Researcher: The target is YwlF, a putative bacterial sugar phosphate isomerase: MERRTFMQAGLGAAAVAAGMVTAGAAEESKMNIVVAADPFALDLKDAIKEHLEKKGYTVTDVGATKEAELPFYDGGAAAAKLIQSGKADRGILFCGTGAGMCIIANKFKGVNAVVVESVFSARMARAINNSNVLTLGAMIVAPWMAKEMVDVWLETKHTEGLPEFAEFLKDACTKVNALDTGM

The starting design is a 68-residue minibinder: SNLTAMEQMRALVNRAKELMDLMEAAPEPDPELEDQYSETQFQMWQVFVKGTKEERAEFRELRERVLQ

Structure prediction before any mutation:
């Protein structure tokens, strides 16, 4: 099993027919997500962690905990390193405004973090920018808002809904990543 | 006022819950409600960062119970 049999088969295998192949769903449900919060945003992070776990994601928590406080810059850096190494596929980070987590995460090569305040900005952070880290502010979004924003961000594919711009957007991401001078 | 840090936090948490319920019930986003929510949360942050480690743990427990 050195290759994904589904990719080789394309649409040629009957085993790919109709819901039998859940590779996309299985890959989504097995996506590894790192979370980290500062001490103020712990309750928002815990609500989102629970939400993600109920949806089948594997969640690694590296920020502050109820037992051990950690400032945002240490948790954010730890999360960014898991993204860099490929041990996590996505990050969702929390602080007061979300801006501090965005700033620290973007210090690391291979991390494209976006702070968002709306469902629209969460969707476009994926569709336009192909972000791999989302940051949220406990001062900005209520838990039910954050759940919706996180779902949209995780479920939106790069260039989704923008087929006429897909080549442009992919080229832009390549050029942005080529300018990366981070740690 | 001479309210204790916990009394201050409880009042702010209750206010944030009220604003959260109003924002959820609103037919469309309401910038004035969102600003009030953010200001209330900022006031909680001011109380939170001045608290002792033990007070911060109590504040988090209260926030989780009410605002989750």
């Amino acid at each position: 099993m050195e290759r994904r049999t589904f990719m080789q088969a394309g649409l040629g295998a009957a085993a790919v027919a109709a819901g039998m192949v859940t590779a996309g769903a299985a890959e989504e449900s097995k996506m590894n997500i790192v979370v980290a919060a500062d001490p103020f945003a712990l309750d928002l992070k815990d609500a989102i962690k629970e939400h993600l776990e109920k949806k089948g994601y594997t969640v690694t928590d590296v920020g502050a905990t109820k037992e051990a406080e950690l400032p945002f810059y240490d948790g954010g850096a730890a999360a960014a390193k898991l993204i860099q190494s490929g041990k996590a596929d996505r990050g969702i980070l929390f602080c007061g405004t979300g801006a501090g987590m965005c700033i620290i995460a973007n210090k690391f090569k291979g991390v494209n973090a976006v702070v968002v305040e709306s469902v629209f900005s969460a969707r476009m952070a994926r569709a336009i920018n192909n972000s791999n880290v989302l940051t949220l502010g406990a001062m900005i979004v209520a838990p039910w808002m954050a759940k919706e924003m996180v779902d949209v961000w995780l479920e939106t594919k790069h260039t989704e809904g923008l087929p006429e711009f897909a080549e442009f957007l992919k080229d832009a991401c390549t050029k942005v990543n080529a300018l990366d001078t981070g740690m | 006022s001479n309210l204790t840090a916990m009394e201050q936090m409880r009042a702010l948490v209750n206010r944030a819950k009220e604003l959260m319920d109003l924002m959820e019930a609103a037919p469309e986003p309401d910038p004035e409600l969102e600003d009030q929510y953010s200001e209330t949360q900022f006031q909680m942050w001011q109380v939170f960062v001045k608290g002792t480690k033990e007070e911060r743990a109590e504040f988090r427990e209260l926030r989780e119970r009410v605002l989750q």

How does it sit?

Modeller: All structures and binding outcomes here are computed, not measured. The binder's first helix rests M20 and E24 against target residues A142 to W144. Its second lays Y37, S38, Q41, F42, W45 and F48 across target loops carrying A142, M139, F40 and P39. Its third points R56, R60, R63 and E64 toward the target's charged D43, D46, K66 and E69.

Researcher: What does A57Q do in helix 3?

Modeller: Predicted binding is essentially unchanged, so alanine stays. It has no steady contact, and the longer glutamine only grazes the target's K66.

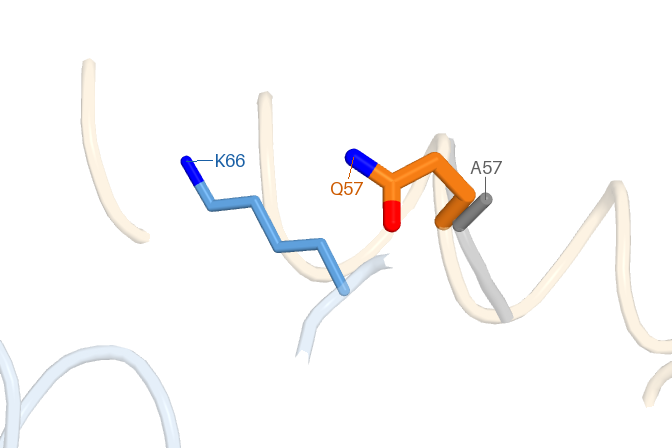
A57Q beside target K66, with the old side chain gray, the new one orange and the target residue blue. In every panel, a dashed line is a polar contact in that particular model; the text goes by what most predictions agree on, which may be fewer bonds.

Researcher: And Y37L, in helix 2?

Modeller: Predicted binding is much weaker. Tyrosine rests against the target's A142, while leucine finds no lasting partner. The pose shifts: binder R60 gains a hydrogen bond, but S38, R63 and E64 each lose a contact. The ring's reach may help seat the whole binder, and Y37 stays.

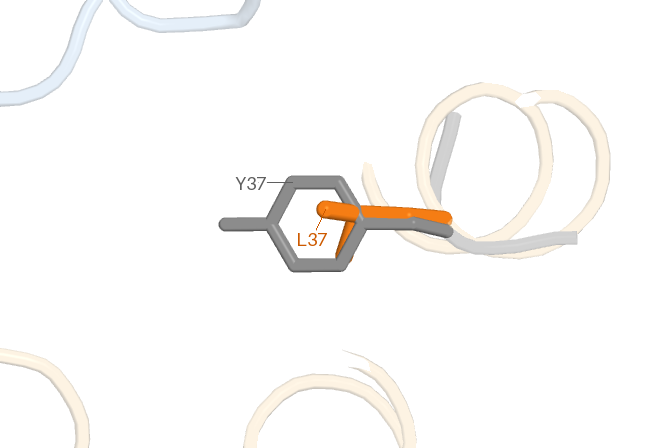
Y37L, with the old binder laid onto the new pose.

Researcher: What about R63V in helix 3?

Modeller: It sharply reduces predicted binding and is dropped. Arginine lies against target F40 and D43, hydrogen-bonding to the former's backbone and forming a salt bridge with the latter. Valine can supply neither bond, but this variant cannot be placed reliably, so its contacts are unknown.

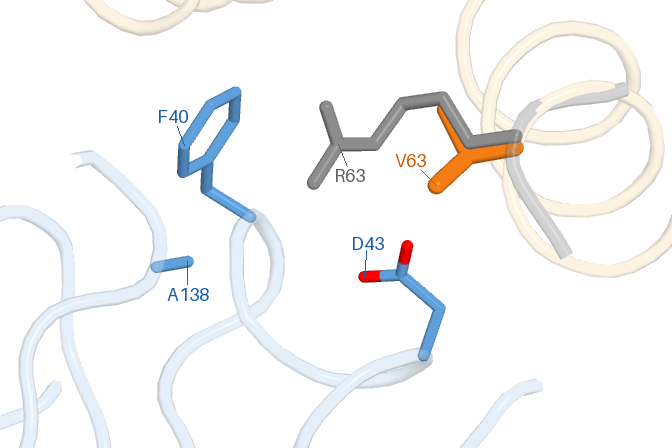
R63V laid onto the earlier design's pose, with target F40, D43 and A138.

Researcher: How does E24R fare in helix 1?

Modeller: Predicted binding is stronger, and this becomes the current lead. Both side chains lean on the target's W144, so the contacts don't explain the gain. A positive charge may suit the electron-rich ring or the wider surroundings better.

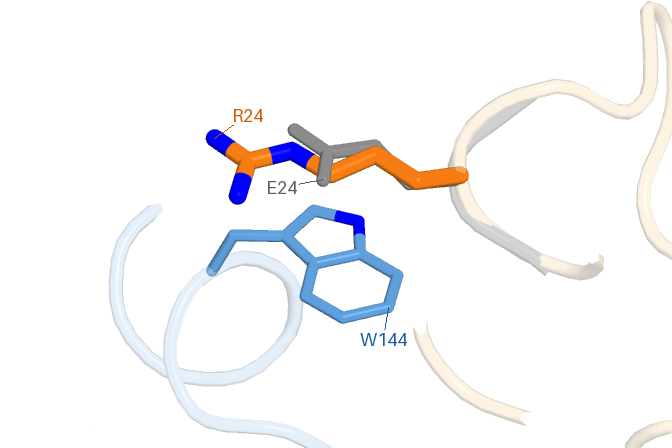
E24R beside target W144.

Researcher: With R24 carried forward, what does S38A do in helix 2?

Modeller: It leaves predicted binding about level, and serine stays. The hydrogen bond to the backbone of target M139 disappears, and alanine merely brushes M139 and I140. That bond seems to add little, perhaps because water can replace it.

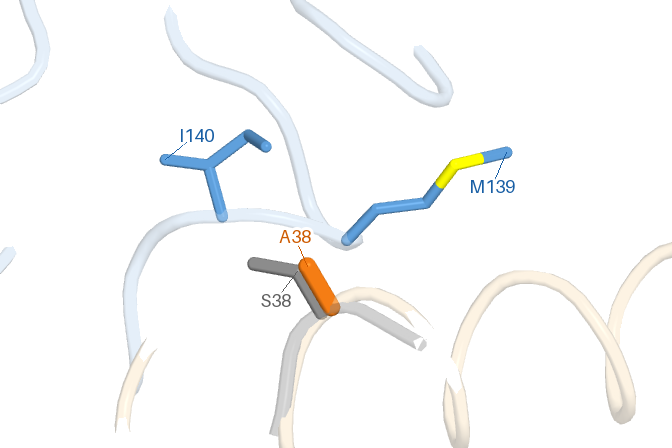
S38A with target M139 and I140.

Researcher: And F48G, further along that helix?

Modeller: Predicted binding is greatly reduced, so F48 stays. Its ring covers the target's P39 and F40, and glycine loses both contacts, although binder Q41 now reaches F40. Lost nonpolar packing is the likely cause, and glycine may also loosen the helix.

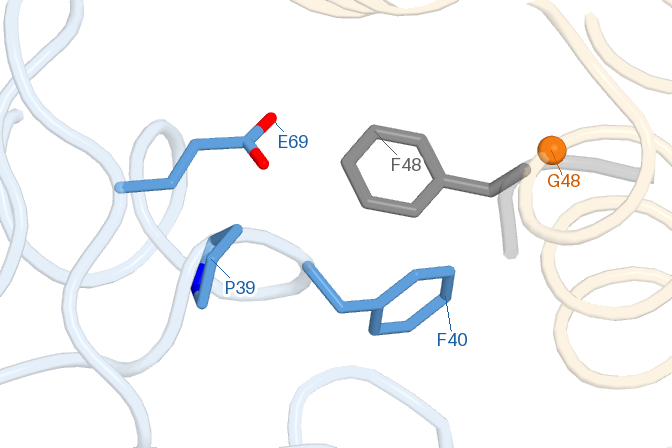
F48G with target P39, F40 and E69.

Researcher: The next step is R56D, in helix 3.

Modeller: This gives weaker predicted binding and is set aside. Arginine lies along the target's E69 in a salt bridge. Aspartate puts a negative charge near that glutamate, probably turning attraction into repulsion.

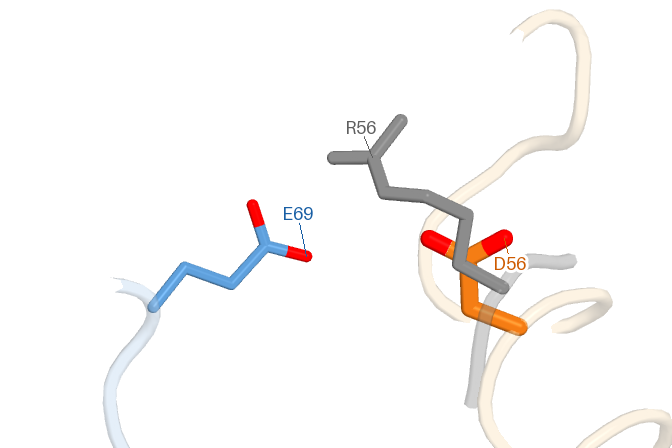
R56D beside target E69.

Researcher: What comes of Q41M in helix 2?

Modeller: Predicted binding holds steady, and glutamine stays. Methionine keeps the contact with target M139 and adds F40, but binder M20 loses target A142. The gain and loss may cancel.

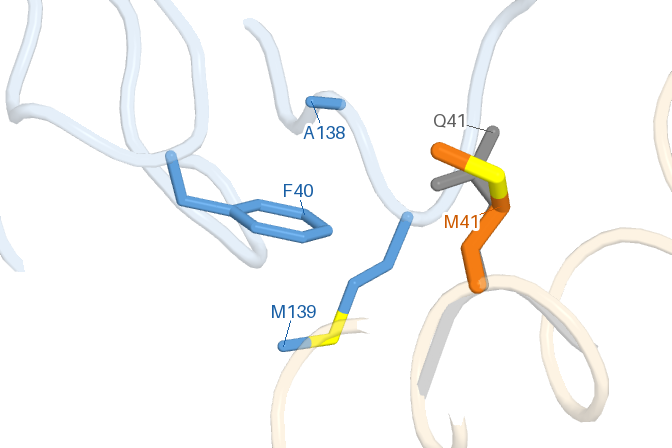
Q41M with target F40, A138 and M139.

Researcher: Back in helix 1, what about R24K?

Modeller: Predicted binding is much the same, so the current lead keeps arginine. Lysine also rests on target W144, which fits the idea that positive charge matters here more than arginine's particular shape.

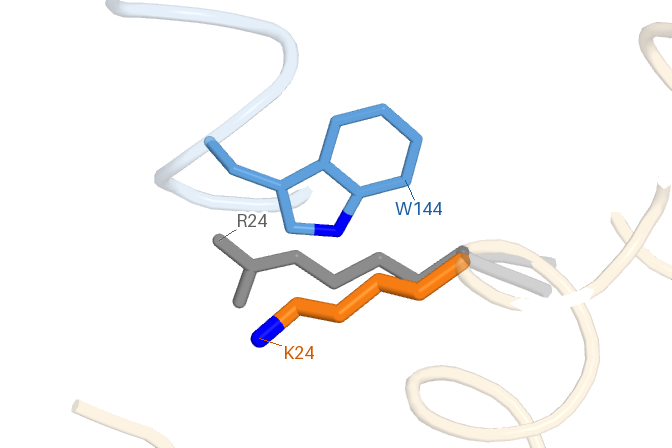
R24K beside target W144.

Researcher: And F42Y in helix 2?

Modeller: There is no real difference in predicted binding, and F42 stays. Either ring sits against the target's M139, and the added hydroxyl picks up no new partner.

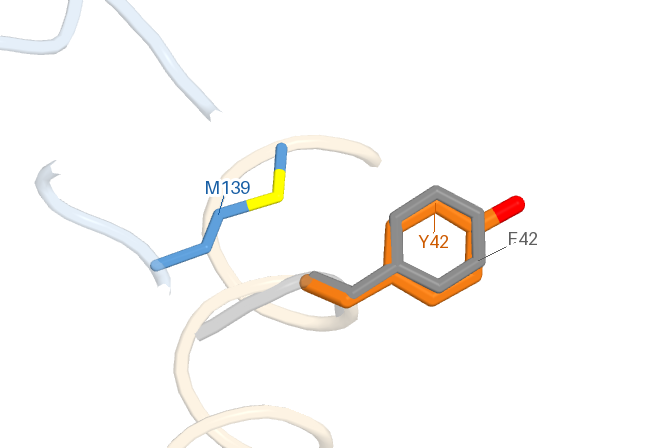
F42Y beside target M139.

Researcher: What does R56W do?

Modeller: Predicted binding is reduced, so arginine remains. Tryptophan touches target E69 and also P39, but gives up the salt bridge. Together with R56D, this suggests that the position needs positive charge, which extra bulk doesn't replace.

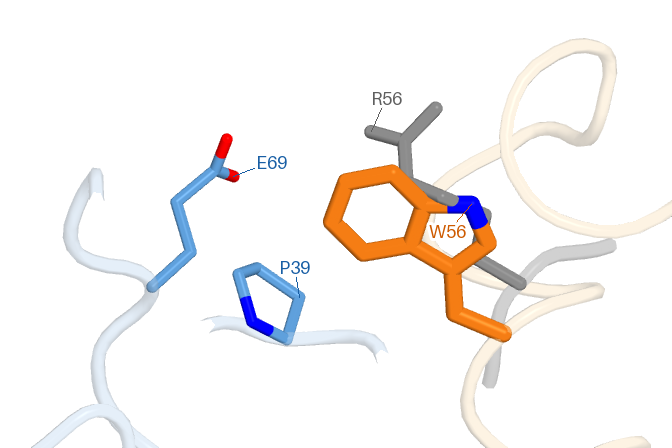
R56W with target P39 and E69.

Researcher: How does R63V fare on the current lead, which carries R24?

Modeller: Predicted binding is weaker, and the change is discarded. Here arginine contacts target F40 and pairs with D43. Valine touches D43 without offering an opposite charge, and binder M20 loses target A142. The missing salt bridge probably contributes.

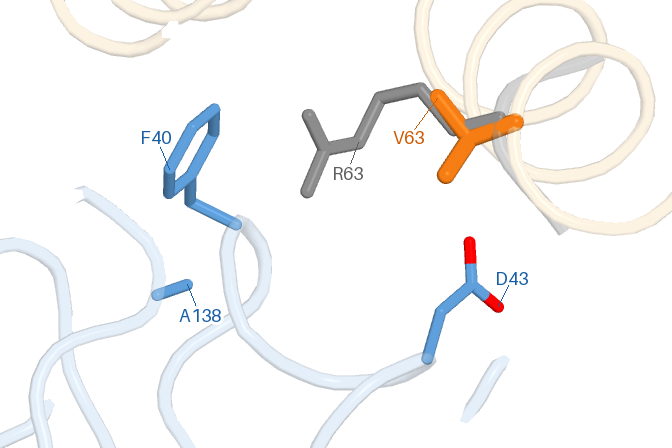
R63V with target F40, D43 and A138.

Researcher: What about F48E?

Modeller: It makes predicted binding far weaker, so phenylalanine stays. Glutamate only skims the target's P39 and F40, and binder R63 also loses its packing against F40. As with glycine, the likely problem is leaving this nonpolar patch poorly covered.

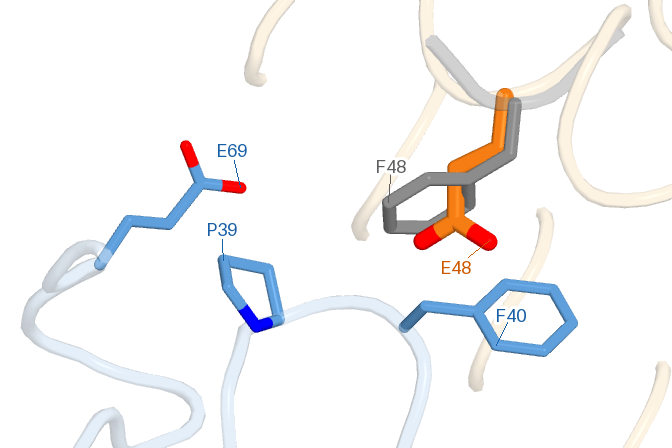
F48E with target P39, F40 and E69.

Researcher: And R63E?

Modeller: Predicted binding is steeply reduced, and R63 is retained. The contact with target F40 and the salt bridge to D43 both go, leaving binder E63 and E64 close to that aspartate. Three clustered acids probably repel one another.

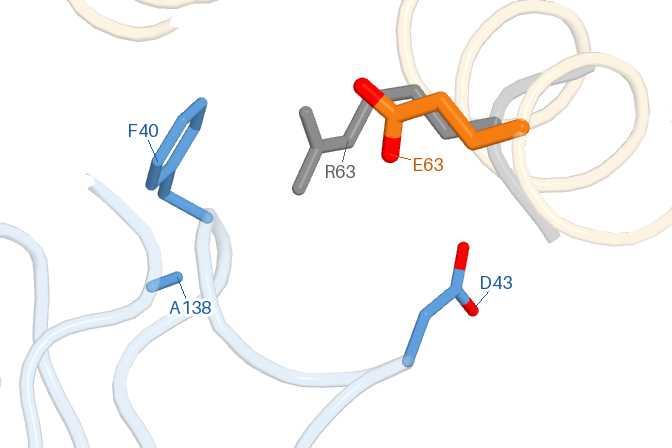
R63E with target F40, D43 and A138.

Researcher: The next step is Q41R, in helix 2.

Modeller: Weaker predicted binding results, so glutamine stays. Arginine keeps the contact with target M139 and adds a salt bridge to D43, so the contacts don't account for the loss. It might compete with binder R63 for the same aspartate.

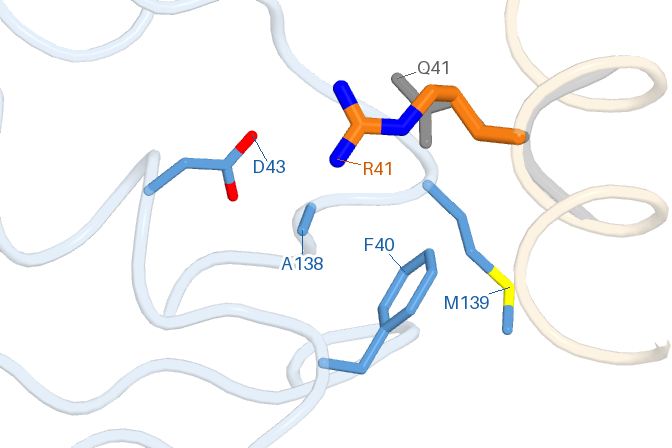
Q41R with target F40, D43, A138 and M139.

Researcher: What does R60Y do in helix 3?

Modeller: Predicted binding is improved, making this the current lead. Arginine touches target L42 and pairs with E69. Tyrosine gives up that salt bridge but nestles against the target's L42, D43, D46 and K66, hydrogen-bonding to D46.

Nearby, binder E61 replaces E64 as the partner of target K66, E64 no longer crowds target D46 with a like charge, and binder R63 gains packing against target D43. A broad ring with a polar tip plausibly suits this mixed surface, though the rearranged neighbors may contribute.

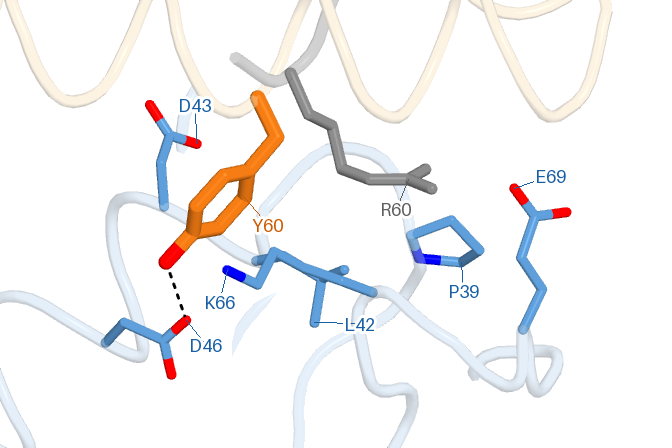
R60Y with target P39, L42, D43, D46, K66 and E69.

Researcher: Which design is best overall?

Modeller: The one carrying E24R and R60Y, with stronger predicted binding than the start and a confidently modelled interface: SNLTAMEQMRALVNRAKELMDLMRAAPEPDPELEDQYSETQFQMWQVFVKGTKEERAEFYELRERVLQ

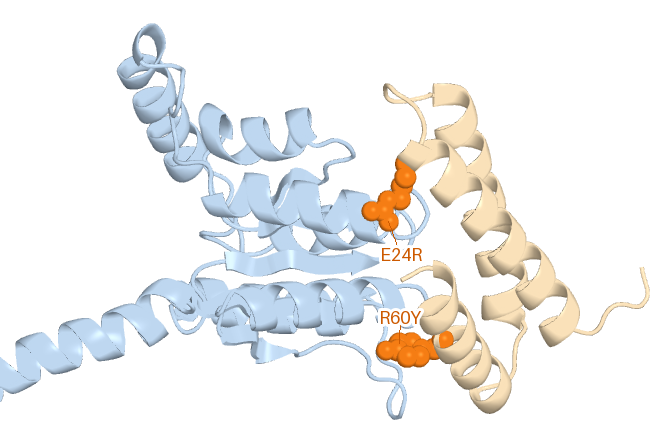
The final complex, with the target pale blue, the binder pale orange and the E24R and R60Y side chains as orange spheres.

Researcher: So what does this target want from a binder?

Modeller: The predictions favor aromatic rings at three binder positions: Y37 against target A142, F48 over target P39 and F40, and Y60 by target L42 and D46. They also favor binder arginines at 56 and 63, facing target E69 and D43, and arginine or lysine at 24, beside target W144. Binder changes S38A, Q41M, F42Y and A57Q are each tolerated without clear benefit.

They disfavor leucine at binder position 37, glycine or glutamate at 48, and the acidic or uncharged replacements tried at 56 and 63. Nor do they reward every salt bridge: arginine at 41 adds one yet weakens predicted binding, while position 60 does better trading one for broader packing and a hydrogen bond.